# Designing an antibody against ribosomal protein eL18

The target is large ribosomal subunit protein eL18 from a Nitrososphaeria archaeon: MKKKSENPVLKETIEALKKVAEGRNEAFWSSVLEKLSSPRSRMSVVNVGKISRLTKENDLVLVPGKLLGGGLIDHPVKVGALSASRSAVEKITAVGGSVMSLTDLAKQNPRGSGIIVMGG

The starting Fv has heavy (HC) and light (LC) chains, each numbered sequentially: VH: QVQLQQSRAELARPGASVKMSCKASGYIFDFYIIQWVKQRPGQALEWIGYIFFPEVSAKNNQKFKDKATLTADKSSSTAYMQLSSLTSDDSAVYYCARIDAGSGYWGQGTTLTVSS VL: DIVLTQSPAILSVTPGDSVSLSCRASQSVSKVLHWYQQRSHESPRLLITYASRLASGIPSRFSGNGSGTDFTLNINSVETEDFGMYFCQQLNNYPYTFGGGTKLEIK

Structure prediction before any mutation:
Amino acid sequence: MKKKSENPVLKETIEALKKVAEGRNEAFWSSVLEKLSSPRSRMSVVNVGKISRLTKENDLVLVPGKLLGGGLIDHPVKVGALSASRSAVEKITAVGGSVMSLTDLAKQNPRGSGIIVMGG
Amino acid sequence: QVQLQQSRAELARPGASVKMSCKASGYIFDFYIIQWVKQRPGQALEWIGYIFFPEVSAKNNQKFKDKATLTADKSSSTAYMQLSSLTSDDSAVYYCARIDAGSGYWGQGTTLTVSS
Amino acid sequence: DIVLTQSPAILSVTPGDSVSLSCRASQSVSKVLHWYQQRSHESPRLLITYASRLASGIPSRFSGNGSGTDFTLNINSVETEDFGMYFCQQLNNYPYTFGGGTKLEIK
């Protein structure tokens, strides 16, 4: 409403995540919504190298902020982020991984089971 | 599941331009890359370039820099490739493809025939 | 441009045989190499990512290995649906070039 013009991607993401969490009482997505409501969480920056060090093959990762391409990754992961750089998407795709919106990650994982949250 | 639906076969005259489409359906991917690939009959695949959806930004193989223009419409989840100044060498099947999570998604291909 | 040289160009086998297909890069591509299958009149199908990672839905008789410049696709006990073309693609450097292909055909 009053903040709809400042970051429409963030607003749309919050609205979509509320619908995924609606009626399910899911603590995980409620916690993610709280992180996205925080200015510090929205400013989080996570590089591909950090993901590589802290994950295993085919892990699900949530970045409540921006995914950047710094560093190297040698195994596939599935990453949901608010935004992502071209370099990050290239590196993750090149190893067989994928990058998606937080909304898509939530639709594929309504309970949030197994998702590793990475903040900056 | 993700599907890539490409536009219908095209017949064109030398010197003309054509614009092909590649529409993604299923889970729409704002951060994915759609690559474009050329294959002449009985020949190998050639990488034309790709488009990065969030920024609608393209990266072209230098061989195709003046031949192919890559664009996208995010609201319809559709990637486009325009081929200009057509010659018989442009007669081929053109594929769009996305590679993610070890699943790999390829369109069915669009056949272009350039004849006088 | 990185040139990918696939060999042999044609491989004639009987179903049940095990085969290895080679892809050699003109310079190192680390492990950033994918393998594709293309049956006659079909779109390519992803088999292997990152030199050795089996793609979703691909039978375990397919495997890959290699790093740097030398890569191999293995097919244990070829089945009739495996005949067709096989391509490698590197995604380490622009342009993301493909190999010339290996045709796997029935003997």

All structures and effects on binding here are computational predictions, not measurements.

## Design 1

Problem: Evaluate the effect of HC F29W + A101Y on predicted affinity. HC F29 grazes target D104, and HC A101 shares a backbone hydrogen bond with target G97. (Hereafter, residues without a chain label are the target's.)

Solution: No discernible effect is predicted, so the parent stays. The tryptophan packs against M100 and D104, while the tyrosine keeps the backbone bond and reaches N58, P76 and K78. Extra contact need not help.

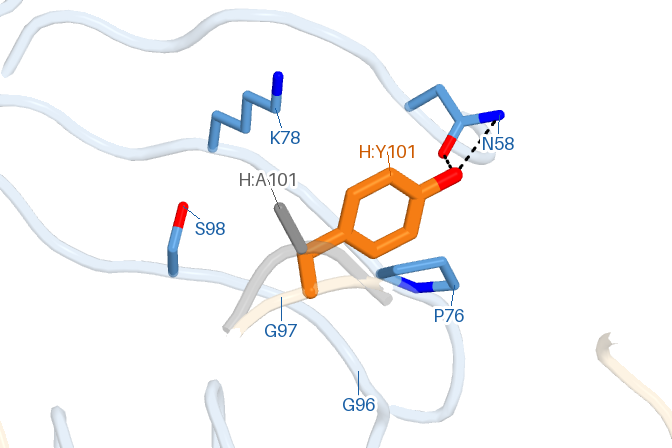
HC A101Y near N58, P76 and G97, with old side chains gray, new ones orange and target residues blue. Only one of the repeated predictions is pictured each time, with dashes for its possible hydrogen bonds; a bond that most other predictions lack is treated as absent in the text.

## Design 2

Problem: Would one anticipate lower predicted affinity from HC Y50H + LC H34D + LC Y50V? HC Y50 contacts R86 and hydrogen-bonds to E90, LC H34 brushes A94, and LC Y50 rests on D74 and V95.

Solution: Yes, much weaker binding is predicted, and the parent stays. No reliable pose emerges, perhaps because two interface tyrosines go at once.

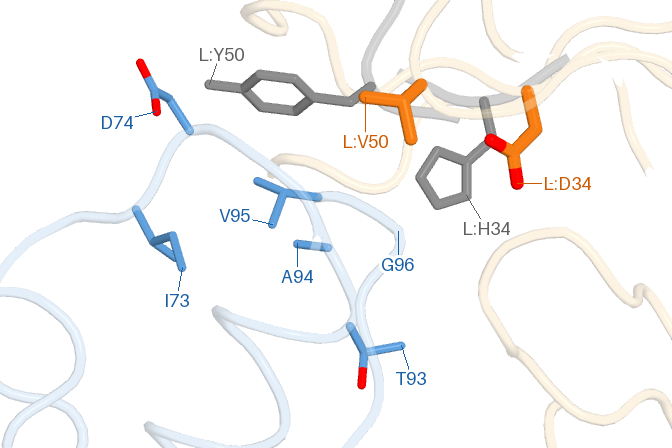
LC Y50V + H34D near D74, A94 and V95.

## Design 3

Problem: Imagine the parent with HC I28S + D100G. How would predicted affinity compare? HC I28 skims D104, and HC D100 packs against S98.

Solution: Predicted affinity is higher, making this the new parent. The serine still skims D104, the glycine lightly meets T93 and G97, and LC Y96 gains a hydrogen bond to E90. Removing a charged side chain may let CDR-H3 settle, though neither mutation is tested alone.

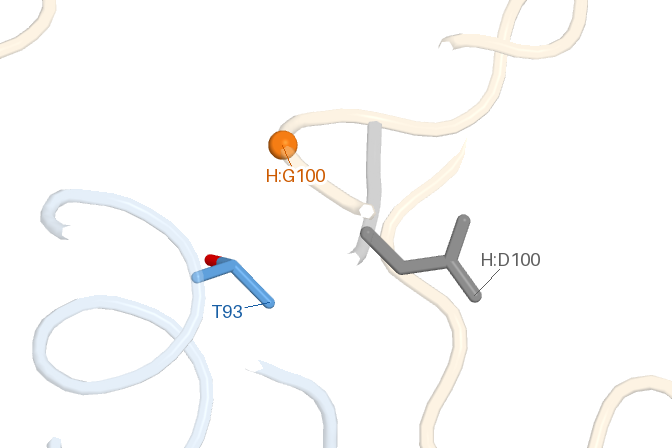
HC D100G near T93, with the old binder superposed on the new pose.

## Design 4

Problem: Is HC Y27L + E55W predicted to bind better or worse than the parent? HC Y27 lies against Q108, and HC E55 grazes R86.

Solution: Much worse, by prediction, so the parent stays. The leucine finds no stable contact, the tryptophan meets A84, and HC F52 loses S85. Added bulk may disturb CDR-H2, which also loses a charge complementary to R86.

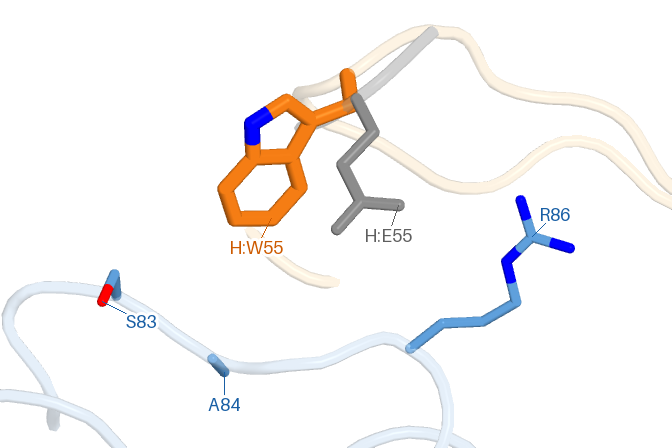
HC E55W near S83, A84 and R86.

## Design 5

Problem: Evaluate HC A101G + LC R53F. HC A101 now only brushes G97. LC R53 forms a salt bridge with E57, hydrogen-bonds to the D74 backbone and contacts P76.

Solution: Predicted affinity increases, and both mutations are kept. The glycine restores the backbone bond to G97, the phenylalanine covers E57, H75 and P76, and LC T49 reaches G96. Ring packing and closer backbone approach plausibly outweigh the lost salt bridge.

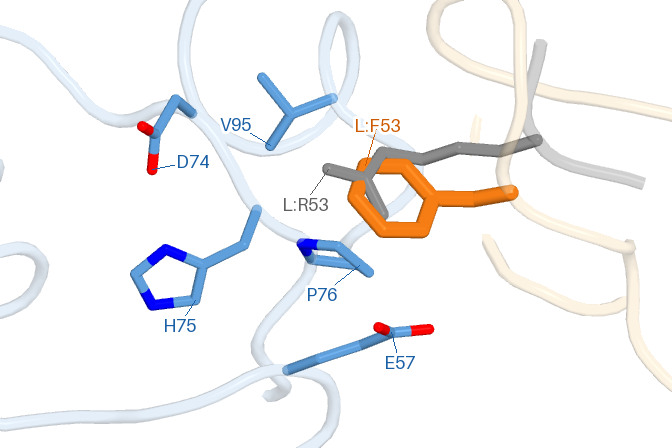
LC R53F near E57, H75 and P76.

## Design 6

Problem: Would one anticipate lower predicted affinity from LC H34W + F53K? LC H34 lightly meets T93 and A94, while LC F53 covers E57, H75 and P76.

Solution: Yes, far weaker binding is predicted, and the parent stays. The lysine pairs with E57 but abandons H75 and P76, the tryptophan presses on A94, and LC T49 loses G96. Charge seems a poor substitute for the ring, though the tryptophan may also crowd the interface.

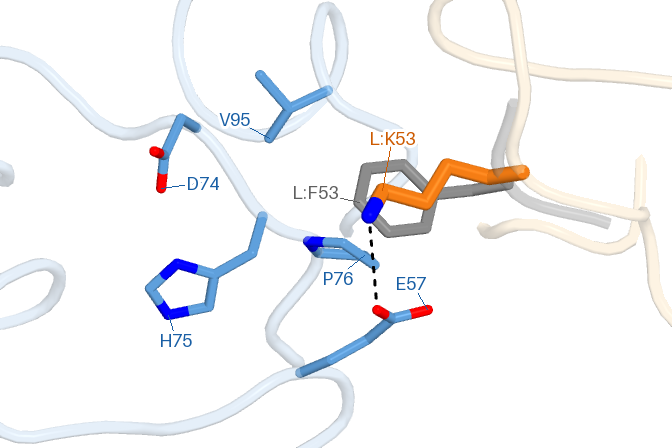
LC F53K near E57, H75 and P76.

## Design 7

Problem: Imagine the parent with HC Y32R + HC A58T + LC V32Y. How would computed affinity compare? The original residues respectively graze V99, graze R86 and pack against A94.

Solution: Computed affinity is higher, and all three carry forward. The arginine hydrogen-bonds to the V99 backbone, while the other two keep their partners. That bond may contribute, but the credit cannot be divided.

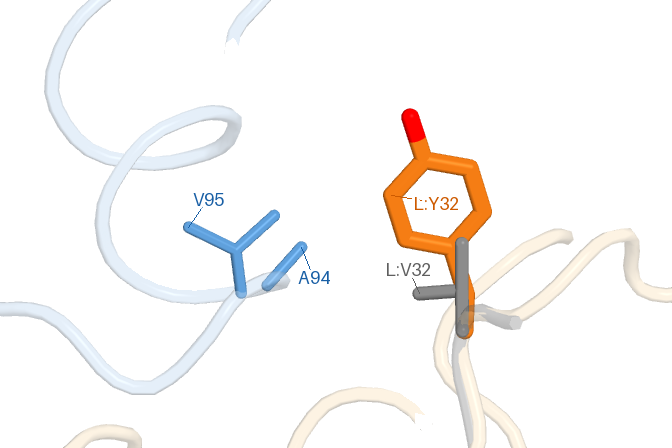
LC V32Y near A94 and V95.

## Design 8

Problem: Is HC R32I + LC Y50W expected to bind better or worse? HC R32 bonds to the V99 backbone, and LC Y50 rests on D74 and V95.

Solution: Neither; predicted binding is about the same, and the parent stays. The isoleucine only skims V89 and V99, so the arginine's bond appears dispensable. The tryptophan keeps both partners, suggesting that either ring fits.

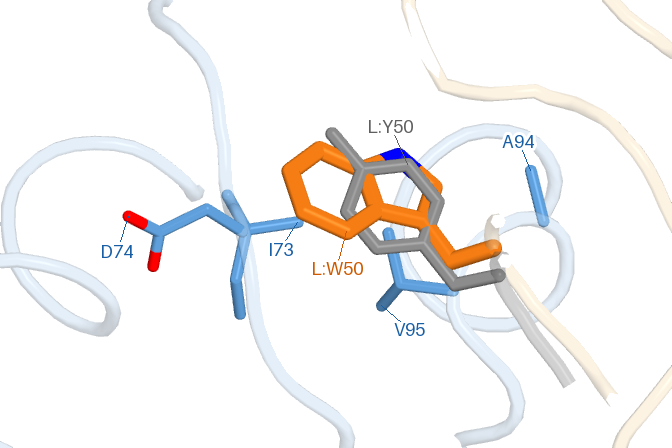
LC Y50W near D74 and V95.

## Design 9

Problem: Evaluate HC G100L + LC Y94W. HC G100 brushes T93, G96 and G97, while LC Y94 hydrogen-bonds to E90.

Solution: Predicted affinity decreases, so the parent stays. The tryptophan still bonds to E90, and the leucine packs against S98, as the original aspartate did. A side chain here may hinder the loop's close approach.

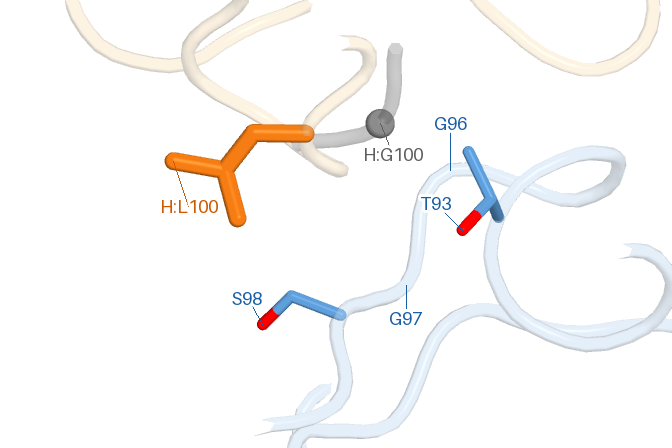
HC G100L near T93, G97 and S98.

## Design 10

Problem: Would one anticipate lower predicted affinity from HC F52V + S57G + T58S? HC F52 spans S85, R86 and V89, while the other two graze R86.

Solution: Yes, weaker binding is predicted, and the parent stays. The valine retains only V89 and the glycine loses contact. The new serine's backbone bond to R86 apparently cannot compensate for the missing ring.

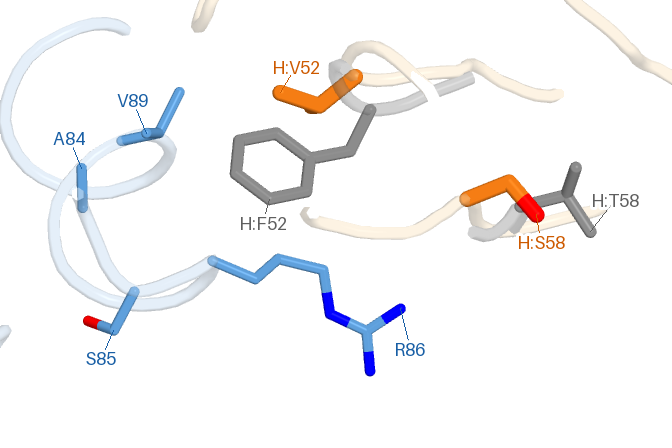
HC F52V + T58S near S85, R86 and V89.

## Design 11

Problem: Imagine the parent with HC I33V + F52P + G101R. How would predicted affinity compare? HC I33 contacts V89 and E90, HC F52 spans S85, R86 and V89, and HC G101 makes backbone bonds to G96 and G97.

Solution: Predicted affinity is far lower, so the parent stays. The pose changes, bringing the valine to D74, the proline to A94 and V95, and the arginine to D74 and H75. Altering three anchors probably undoes the original fit.

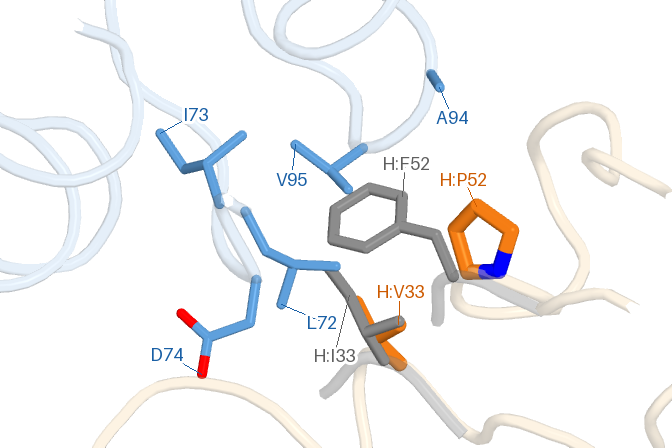
HC F52P + I33V near D74, A94 and V95, with the old binder superposed on the new pose.

## Design 12

Problem: Is HC F31T + HC I33L + LC F53V predicted to bind better or worse? HC F31 covers L82–A84 and V99–S101, HC I33 contacts V89 and E90, and LC F53 covers E57 and D74–P76.

Solution: Much worse, as modelled, and the parent stays. The leucine keeps both partners, but the threonine retains only V99 and the valine only P76. Shrinking the two rings is the likely cost.

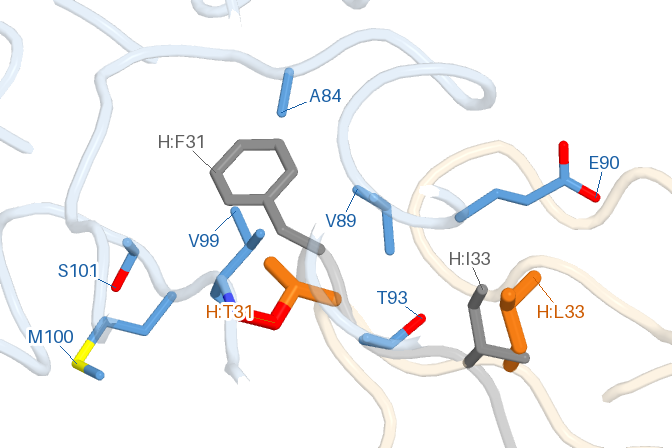
HC F31T + I33L near V89, E90 and V99.

## Design 13

Problem: Evaluate HC S28H + F52L + G100I. HC S28 now hydrogen-bonds to D104 through both backbone and side chain, HC F52 spans S85, R86 and V89, and HC G100 brushes T93, G96 and G97.

Solution: Predicted affinity decreases sharply, so the parent stays. The histidine loses both bonds, the leucine loses S85, and the isoleucine meets S98. HC D30 also approaches the like-charged D104. Any of these could contribute.

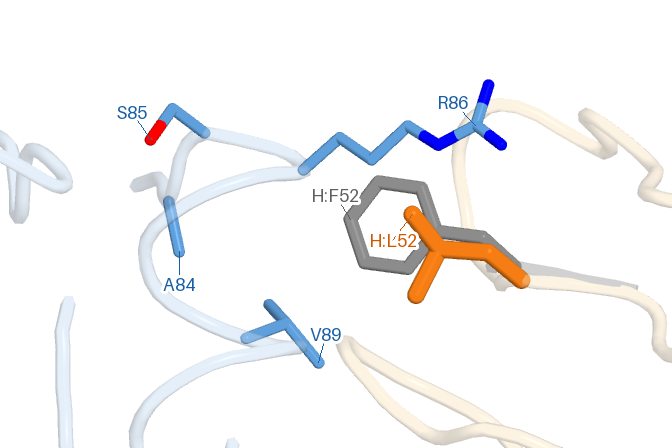
HC F52L near S85, R86 and V89.

## Design 14

Problem: Would one anticipate lower predicted affinity from HC Y27N + F31L? HC Y27 lies against D104 and Q108, and HC F31 covers L82–A84 and V99–S101.

Solution: No, comparable binding is predicted, and the parent stays. The asparagine merely grazes K107, but the leucine contacts A81, S83, A84, V99 and M100. A sizeable hydrophobe seems sufficient at HC 31, and the HC 27 ring looks optional.

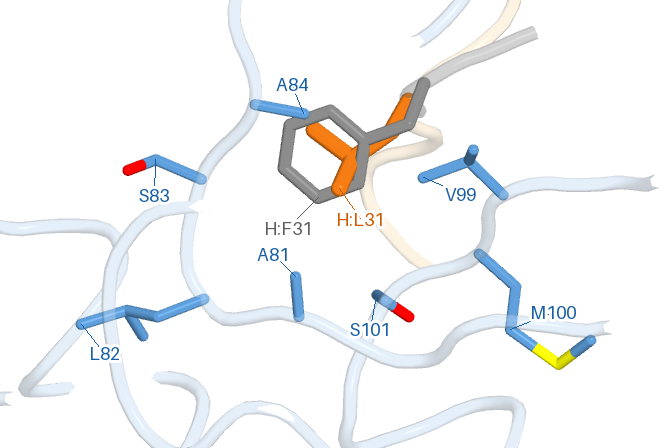
HC F31L near A81, A84, V99 and M100.

## Design 15

Problem: Imagine the parent with HC S28K + HC F52V + LC Y94R. How would computed affinity compare? The original residues respectively bond to D104, span S85, R86 and V89, and bond to E90.

Solution: Computed affinity is far lower, and the parent stays. No dependable pose is found, so contacts cannot explain the result. Offering positive charges to D104 and E90 does not rescue this combination.

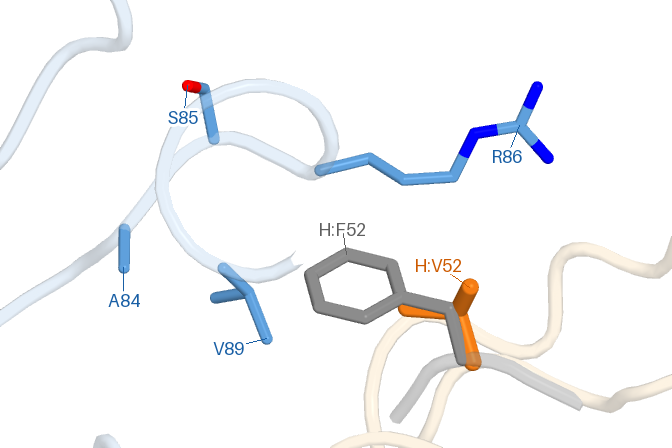
HC F52V near S85, R86 and V89, with the variant superposed on the earlier pose.

## Design 16

Problem: Is HC Y27S + HC I99S + LC Y32K expected to bind better or worse? HC Y27 contacts D104 and Q108, HC I99 skims T93, and LC Y32 packs against A94.

Solution: Worse, by prediction, so the parent stays. The serines only graze D104 and T93, and the lysine makes no stable contact. Given Design 14, uncovering A94 or shrinking HC I99 seems likelier to matter than losing HC Y27.

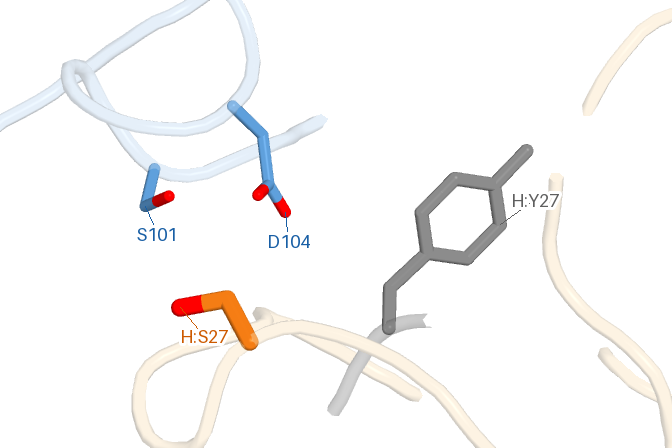
HC Y27S near S101 and D104, with the old binder superposed on the new pose.

## Design 17

Problem: Evaluate HC I33L + LC V29I + LC Y94T. HC I33 contacts V89 and E90, LC V29 has no stable target contact, and LC Y94 hydrogen-bonds to E90.

Solution: Predicted affinity increases, and all three are kept. The leucine retains both partners, while neither LC replacement steadily touches the target. HC K59 gains a salt bridge to E90 and LC L91 reaches A94, although LC F53 loses D74. The smaller threonine may give the lysine access to E90.

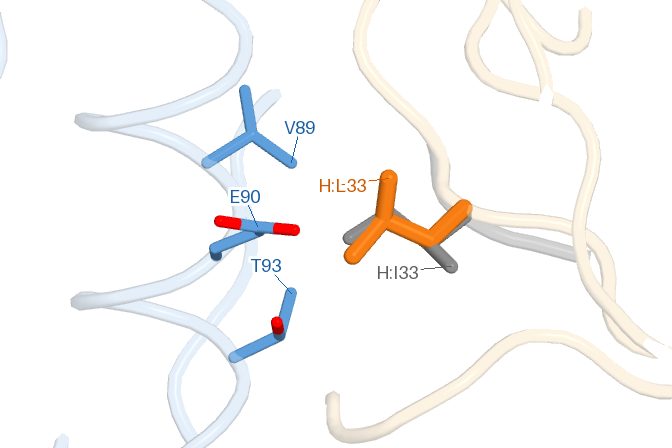
HC I33L near V89, E90 and T93.

## What the target wants

Design 17 is the best overall, with a confidently modelled interface and far better predicted binding than the start: VH: QVQLQQSRAELARPGASVKMSCKASGYSFDFRLIQWVKQRPGQALEWIGYIFFPEVSTKNNQKFKDKATLTADKSSSTAYMQLSSLTSDDSAVYYCARIGGGSGYWGQGTTLTVSS VL: DIVLTQSPAILSVTPGDSVSLSCRASQSISKYLHWYQQRSHESPRLLITYASFLASGIPSRFSGNGSGTDFTLNINSVETEDFGMYFCQQLNNTPYTFGGGTKLEIK

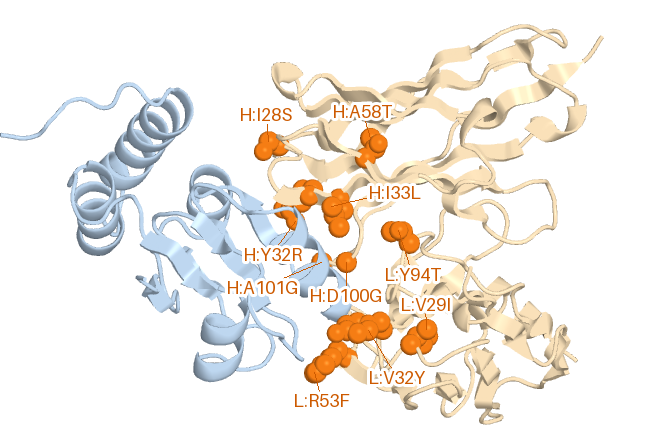
The final complex, with the target pale blue, the binder pale orange and side chains that differ from the start as orange spheres.

Most mutations come in groups, so single-position preferences are inferences. Around the helix bearing R86, V89 and E90, the predictions favor aromatics at HC 50 and 52, leucine or isoleucine at HC 33, and a polar partner for E90, such as HC K59. The patch around A84 and M100 suits phenylalanine or leucine at HC 31, while D104 suits a small hydrogen-bonding serine at HC 28.

Glycines at HC 100 and 101 appear to let the backbone approach G97, although tyrosine is tolerated at HC 101 in the starting context. Rings are favored at LC 32 over A94, LC 50 over D74 and V95, and LC 53 over H75 and P76.

The predictions argue against replacing HC F52, adding bulk at HC 100, shrinking several central rings together, or trading broad packing for a salt bridge.